# A two-helix minibinder against a nuclear transport factor 2 family protein

The target is a nuclear transport factor 2 family protein from Bacteroidota, or possibly one domain of it. The structures and outcomes described here are all model predictions, and none has been checked by experiment.

Target sequence: MKYLLAASMLCFCVICHAQSTDEQAIRAVMNQQVTAWNNGDIESFMQTYLKSDSIMFIGHNGITYGWDSTLAHYKRGYPDRATMGKLTFELKELKPLCGNYYFVVGKFMLEREKGNASGHFDLLFKKVAGKWYIVSDHTS

Starting design: SSEEEEREMARSGMKLLREFVEEAKEKGDRHHMLFLVSVLTFLRGDFRAMGMEEFAREAEEMIRELREALRAQ

Predicted complex (target, then binder):
Amino acid sequence: MKYLLAASMLCFCVICHAQSTDEQAIRAVMNQQVTAWNNGDIESFMQTYLKSDSIMFIGHNGITYGWDSTLAHYKRGYPDRATMGKLTFELKELKPLCGNYYFVVGKFMLEREKGNASGHFDLLFKKVAGKWYIVSDHTS
Amino acid sequence: SSEEEEREMARSGMKLLREFVEEAKEKGDRHHMLFLVSVLTFLRGDFRAMGMEEFAREAEEMIRELREALRAQ
Repeated sequence: MKYLLAASMLCFCVICHAQSTDEQAIRAVMNQQVTAWNNGDIESFMQTYLKSDSIMFIGHNGITYGWDSTLAHYKRGYPDRATMGKLTFELKELKPLCGNYYFVVGKFMLEREKGNASGHFDLLFKKVAGKWYIVSDHTS
Repeated sequence: SSEEEEREMARSGMKLLREFVEEAKEKGDRHHMLFLVSVLTFLRGDFRAMGMEEFAREAEEMIRELREALRAQ
């Protein structure tokens, strides 16, 4: 991403350098995640993670392994709409690592009456059967 | 040439991950180091499956460095 922008300083390179199909799909998954969260639907939010015992989630308070445990972690930490708040993302880096992996860095904001929360996230996405899923998540 | 594009993407991605590895080690950021071990472990497996051994070796080296740093804490 930052290398592509540095290499394509010409106007017509912007016209010729369309956002890749994979990058568009990654952005769509991130939007899906925001929509699910803002509808109060943690189950749908979790569909953006690969359903596997091998995924890893690291939050402020520790490490969770596996899809089921990560779902339980989110349900415990966000028991109601007030605690969930309104989620927004600012995506900072979207970078292919190889054909089946994408690395994403960004910021999140939760707007809540009890006080706003914000932080950074690093995500590893894996493409499985033509669809992109989060397989590793570090949110701080 | 699409193989060369794949290798150029991998090279760029591994350079970014190297920067994150060095930052995490410098700060002693245990959680970030564990996350990077996970990332690099996934990539190492996929690089090997794709026959991209140079990147698999690079990923393995970074994993070793992170594990060493984690043990020193």

The 73-residue binder lays two helices across the target's strands. On helix 1, M9, L16 and L17 meet target P96, K95 and L97, respectively, while F20 covers target F103 and V105. On helix 2, F35 rests among target F103, D122, L123 and S136 through H138, flanked by hydrogen bonds from H32 to target D122 and from S38 to target S136. Further along, binder V39, F42, L43 and D46 line a patch formed by target L97, Y101 and L124.

Each mutant is made from, and compared with, the running best, initially this design. All mutations are in the binder.

## E23Y

E23, on helix 1, has no lasting contact with the target. With tyrosine here, the design is far more likely to bind, by the model, and becomes the running best. Y23 makes no consistent contact either, so the interface does not explain the gain. An effect on the binder's own fold is possible.

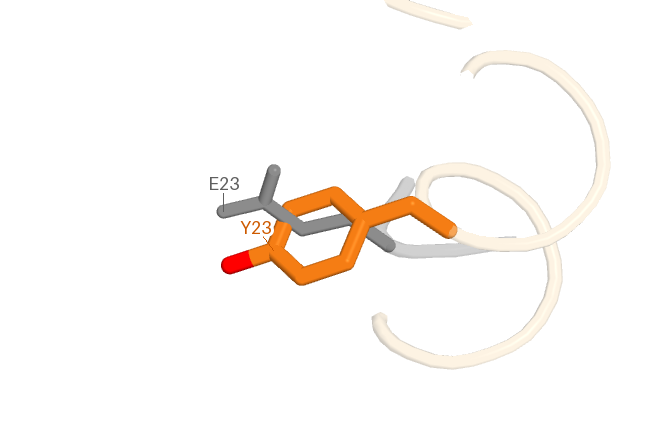
E23Y, with no target residue near enough to draw; close-ups show the old side chain in gray, the new in orange and target residues in blue. In every panel, a dashed line is a polar contact in that particular model; only those that persist from model to model count as bonds in the text.

## L17Q

L17 lies against target L97. The model finds the glutamine mutant less likely to bind, and it is dropped. Q17 only grazes target L97 and F103, and a backbone hydrogen bond from binder F42 to target Y101 disappears. A polar amide probably makes a poor partner for this hydrophobic patch.

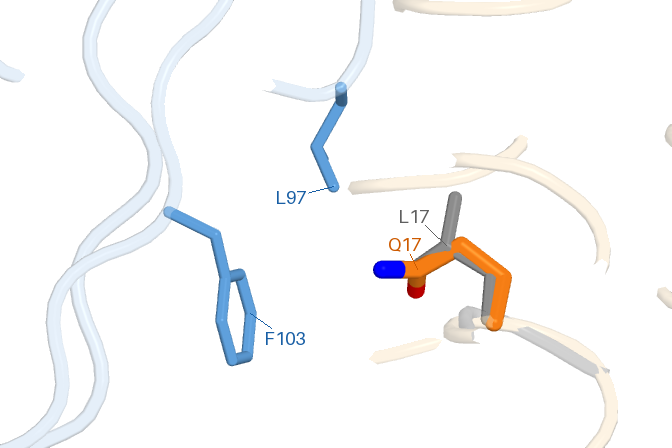
L17Q beside target L97 and F103.

## V39L

V39, on helix 2, contacts target L124. Leucine lowers the predicted likelihood of binding, so valine stays. L39 reaches target Y101 as well, but the binder shifts. Helix 2 gains contacts with target I58, D122 and L124, while helix 1 loses some with K95, P96 and C98. The longer side chain seems to fit only at the other helix's expense.

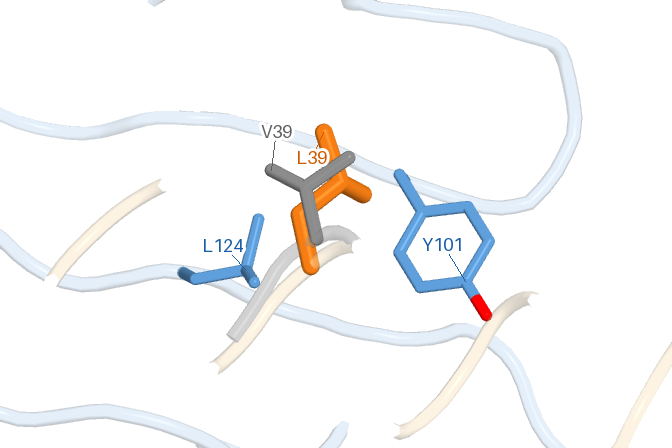
V39L near target Y101 and L124, with the earlier binder superimposed on the mutant.

## F35Q/L43A

In the running best, F35 touches target M56, F103, D122, L123 and S136 through H138, and L43 touches target L97 and Y101. The double mutant is far less likely to bind, by the model, and is discarded. It cannot be placed on the target with confidence. Losing hydrophobic surface at two points plausibly unseats helix 2, though the share of each mutation is unknown.

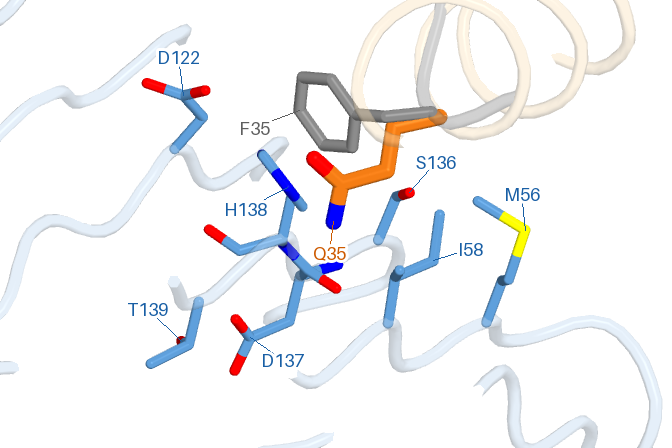
F35Q, overlaid on the earlier design's pose, with target M56, I58, D122 and S136 through T139.

## H32F/S38A

H32 hydrogen-bonds to target D122 and H138, while S38 bonds to target S136 and touches M56. Predicted binding becomes far less likely, and the pair is rejected. F32 still lies against target D122 and H138, and A38 against M56, but neither side chain can form a hydrogen bond. Covering polar target groups without satisfying them may be the cost, at either position or both.

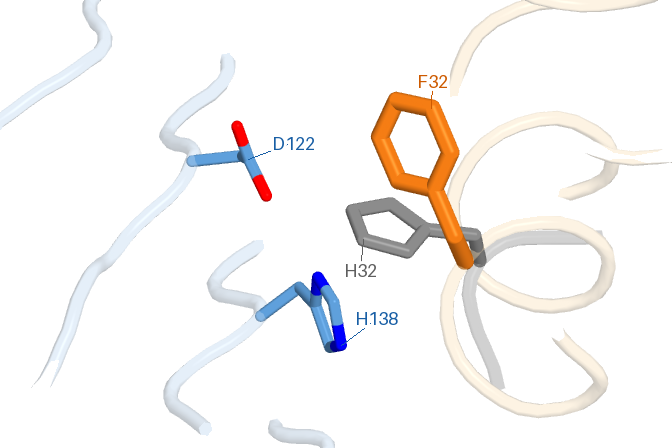
H32F beside target D122 and H138.

## D46E

D46 rests against target Y101, hydrogen-bonds to it and forms a salt bridge with target K126. By the model, the glutamate mutant is more likely to bind, and it takes over as the running best.

E46 gives up the salt bridge and moves its hydrogen bond to target N100, still touching Y101. The backbone bond from binder F42 to Y101 goes, but helix 1 gains contacts: M9 with target L97, L17 with F103, and a hydrogen bond from S12 to K95. The extra methylene may let the side chain reach the target's loop while helix 1 settles closer.

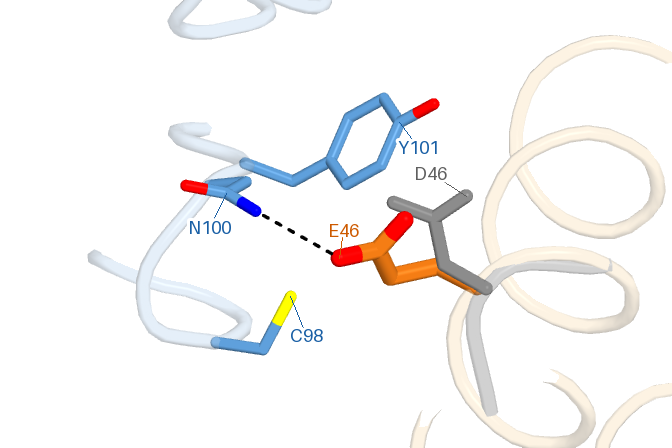
D46E near target C98, N100 and Y101, with the earlier binder superimposed on the mutant.

## E46Q

E46 bonds to target N100 and leans on Y101. Exchanging its carboxylate for an amide leaves the design less likely to bind in the model, so glutamate is retained. Q46 keeps the Y101 contact but lacks the hydrogen bond. Since the side chains are similar in length, the missing link to the loop is a plausible cause.

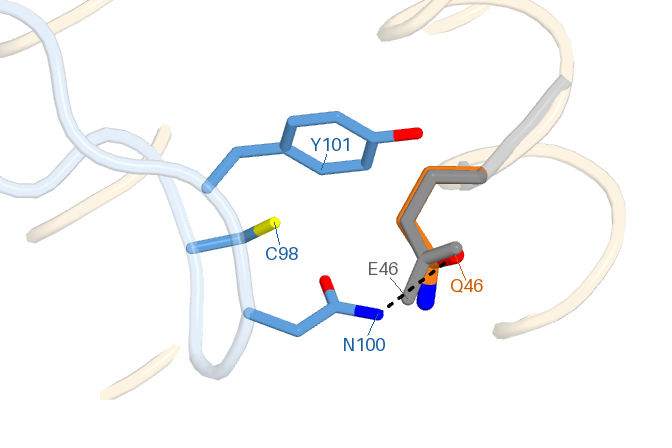
E46Q beside target C98, N100 and Y101.

## F42A

F42 spreads over target Y101, L124 and V135. Alanine makes the design more likely to bind, by the model, and is carried forward. A42 touches only Y101, so added contact cannot account for the gain. Alanine's strong preference for helices may contribute, or the phenyl ring may have fitted imperfectly.

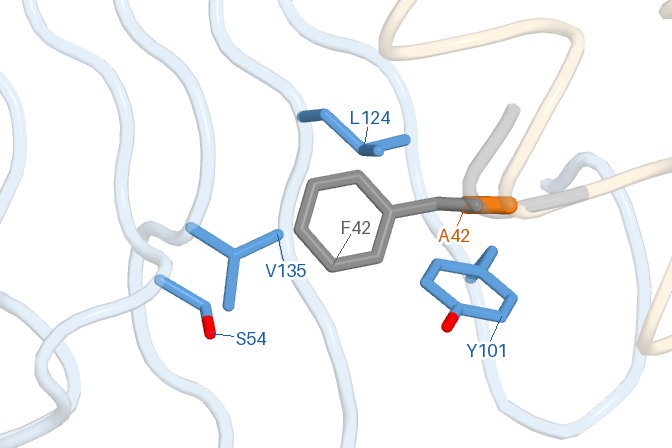
F42A with target S54, Y101, L124 and V135.

## A42W

A42 meets only target Y101. With tryptophan, the predicted likelihood of binding is about the same, and alanine remains in the running best. W42 extends over target S54, Y101, L124, K126 and V135, while binder L16 loses its contact with target F103. There is evidently room for a large ring, so bulk alone does not explain phenylalanine's poorer showing. Filling this space brings no net benefit.

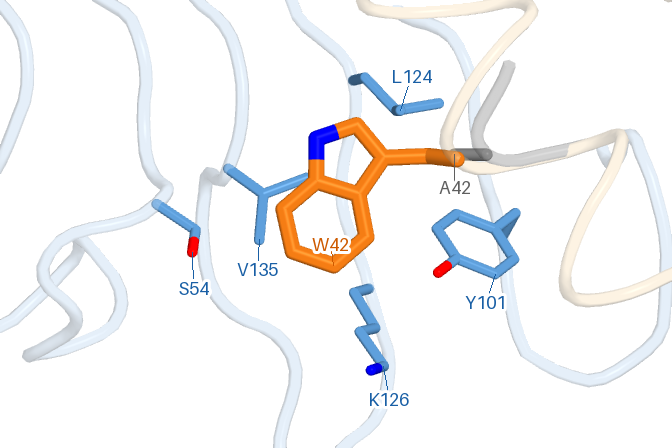
A42W with target S54, Y101, L124, K126 and V135.

## V39Y

V39 sits against target L124. The tyrosine mutant is far less likely to bind, according to the model, and is set aside. No reliable placement on the target emerges. Together with the leucine result, this suggests a tight space that suits valine and resists larger side chains.

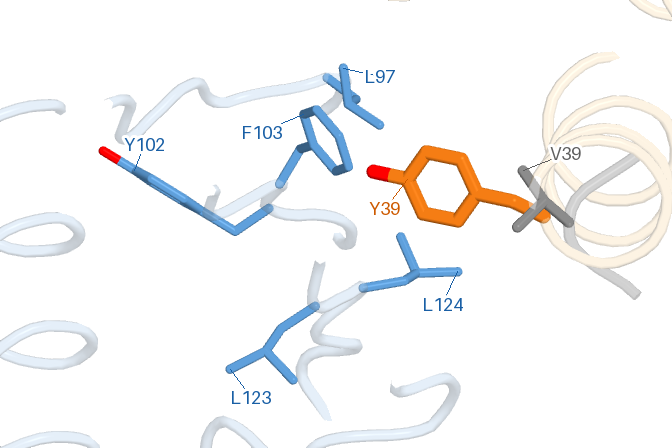
V39Y with target L97, Y102, F103, L123 and L124.

## L16I/F47M

L16 contacts target E93, K95 and F103, whereas F47 only brushes target L97 and C98. The model rates this mutant less likely to bind, and neither mutation is kept. M47 remains peripheral, I16 no longer reaches E93, and the bond from binder S12 to target K95 is lost. Branching near the backbone may suit position 16 poorly, but a contribution from F47M cannot be excluded.

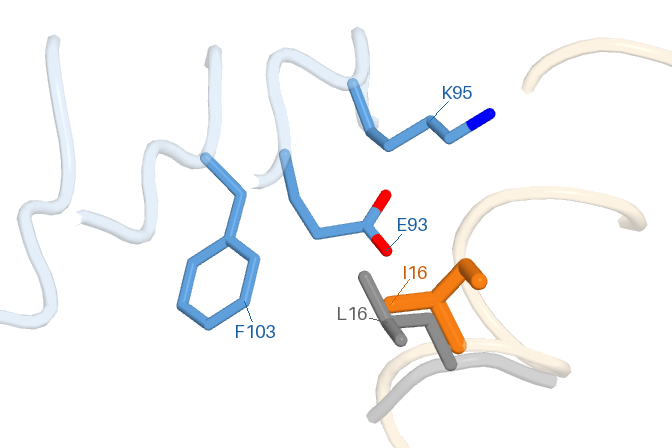
L16I beside target E93, K95 and F103.

## L16F/F20K

L16 spans target E93, K95 and F103, and one helical turn away F20 covers target F103 and V105. Together the mutations make binding more likely in the model, giving a new running best.

F16 keeps leucine's partners, and K20 trades hydrophobic contacts for a salt bridge with target E93. Binder V39 gains a contact with target F103, while binder M50 loses one with C98. The pair may divide the work well, with a ring still covering F103 and a positive charge complementing E93. Neither mutation is tested alone.

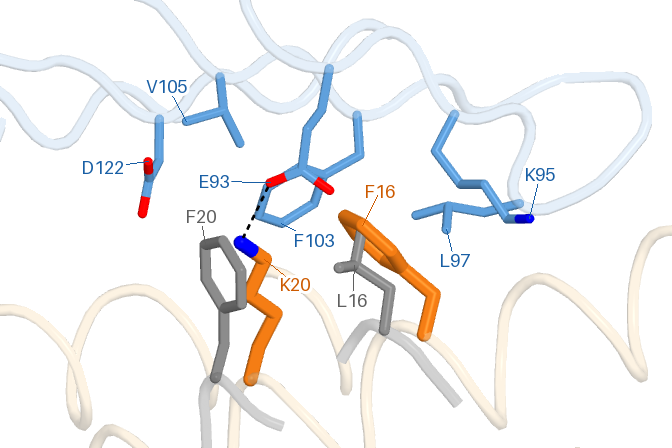
L16F/F20K with target E93, K95, L97, F103, V105 and D122.

## S12G/E46Y

S12 hydrogen-bonds to target K95, while E46 bonds to target N100 and touches Y101. The modelled chance of binding hardly moves, and the running best stands. G12 scarcely reaches K95, but Y46 lies against target C98, N100 and Y101 and bonds to the backbone of G99. A link to this loop, shared by glutamate and tyrosine, may matter more than charge, although the two mutations could be offsetting each other.

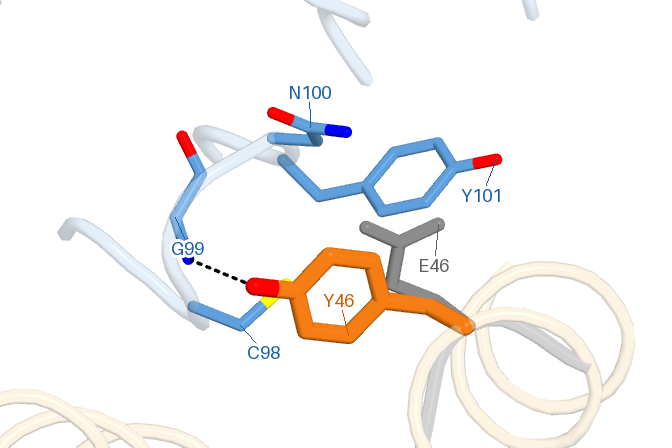
E46Y beside target C98, G99, N100 and Y101.

## S12I/H32Y

S12 bonds to target K95, and H32 bonds to target D122 while resting on H138. This mutant is about as likely to bind as the running best, by the model, and is not adopted. I12 makes no lasting target contact, and binder L34 gains one with target I63. Y32 preserves both the D122 bond and the H138 contact. Its hydroxyl may supply what phenylalanine lacked, though each ring was tested alongside a different second mutation.

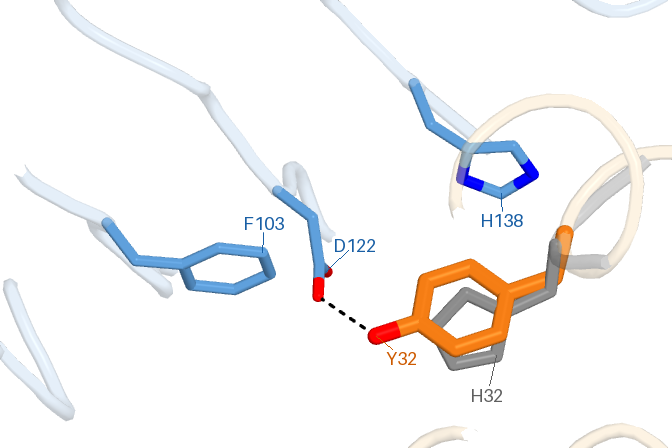
H32Y with target F103, D122 and H138.

## L17I

L17 now contacts both L97 and F103 of the target. Isoleucine leaves the predicted likelihood of binding essentially unchanged, so leucine stays. I17 has the same partners. Set beside the glutamine result, this suggests that hydrophobic character matters more here than exact branching.

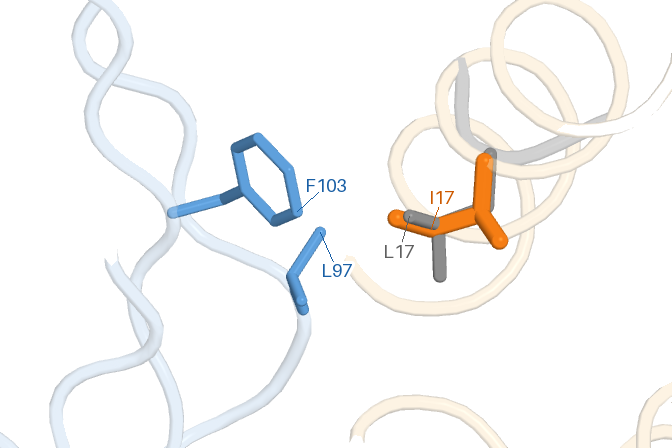
L17I beside target L97 and F103.

## G13A

G13 lies at the fringe of contact with target K95, P96 and L97. The model finds the alanine mutant neither clearly more nor less likely to bind, and glycine is kept. The new methyl group meets target L97, and binder L36 gains a contact with target F103. These small additions apparently count for little.

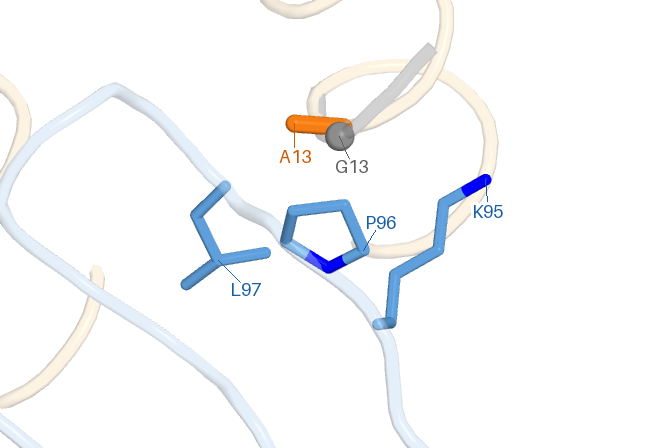
G13A near target K95, P96 and L97.

## V37I

V37, on helix 2, has no consistent partner on the target. Predicted binding is about equally likely with isoleucine, which is not carried forward. I37 also stays out of the interface, as might be expected of so conservative a replacement.

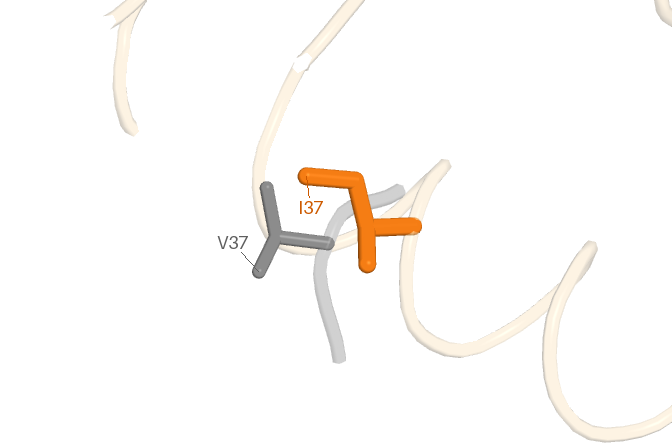
V37I, with no target residue near enough to draw.

## M9L

M9 runs along target P96, L97 and C98. By the model, leucine makes little difference to the likelihood of binding, and methionine remains. L9 keeps P96 and C98 but loses L97, while binder L36 picks up target F103. Either hydrophobic side chain seems adequate.

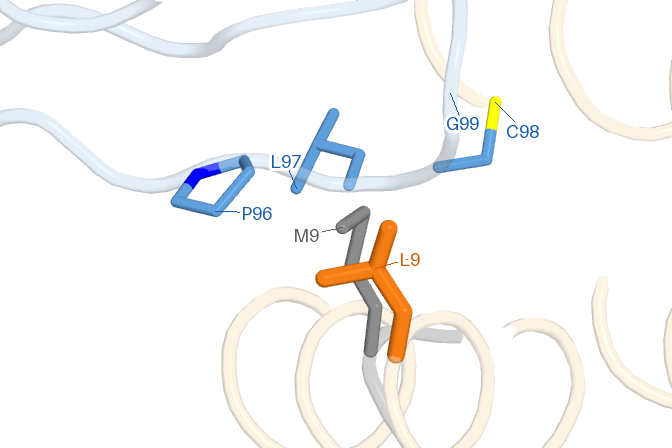
M9L beside target P96, L97, C98 and G99.

## The resulting design

The best design overall is L16F/F20K/E23Y/F42A/D46E. It is far more likely to bind than the starting design, by the model, and its interface is predicted with confidence.

Final sequence: SSEEEEREMARSGMKFLREKVEYAKEKGDRHHMLFLVSVLTALRGEFRAMGMEEFAREAEEMIRELREALRAQ

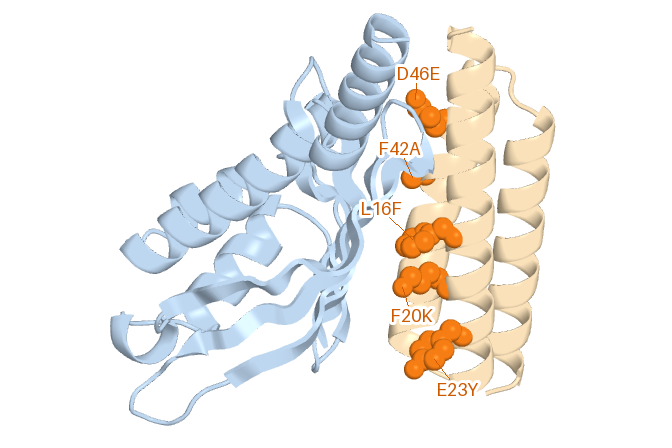
The final complex, with the target in pale blue, the binder in pale orange and side chains that differ from the start as orange spheres.

## What this target wants from a binder

The predictions favor a hydrophobic center over target L97, Y101, F103 and L124. Binder F35 and L43 are best kept, although they were only tested together. Position 39 favors a compact valine, and position 17 takes leucine or isoleucine. Position 42 does as well with alanine as with tryptophan, and less well with phenylalanine, so more contact is not always better.

Around that center, the predictions favor specific polar partners: a hydrogen-bonding ring at position 32 for target D122, serine at 38 for S136, and a side chain at 46, such as glutamate, that bonds to the G99–N100 loop. On helix 1, they favor F16 paired with K20, which meets target E93. Tyrosine at 23 is strongly favored despite lying outside the interface, while positions 9, 13 and 37 tolerate the modest changes tried.

The changes to avoid, by the model, are enlarging position 39, placing glutamine at 17 or 46, combining L16I with F47M, stripping the hydrophobic side chains from 35 and 43 together, and removing the hydrogen-bonding groups from both 32 and 38.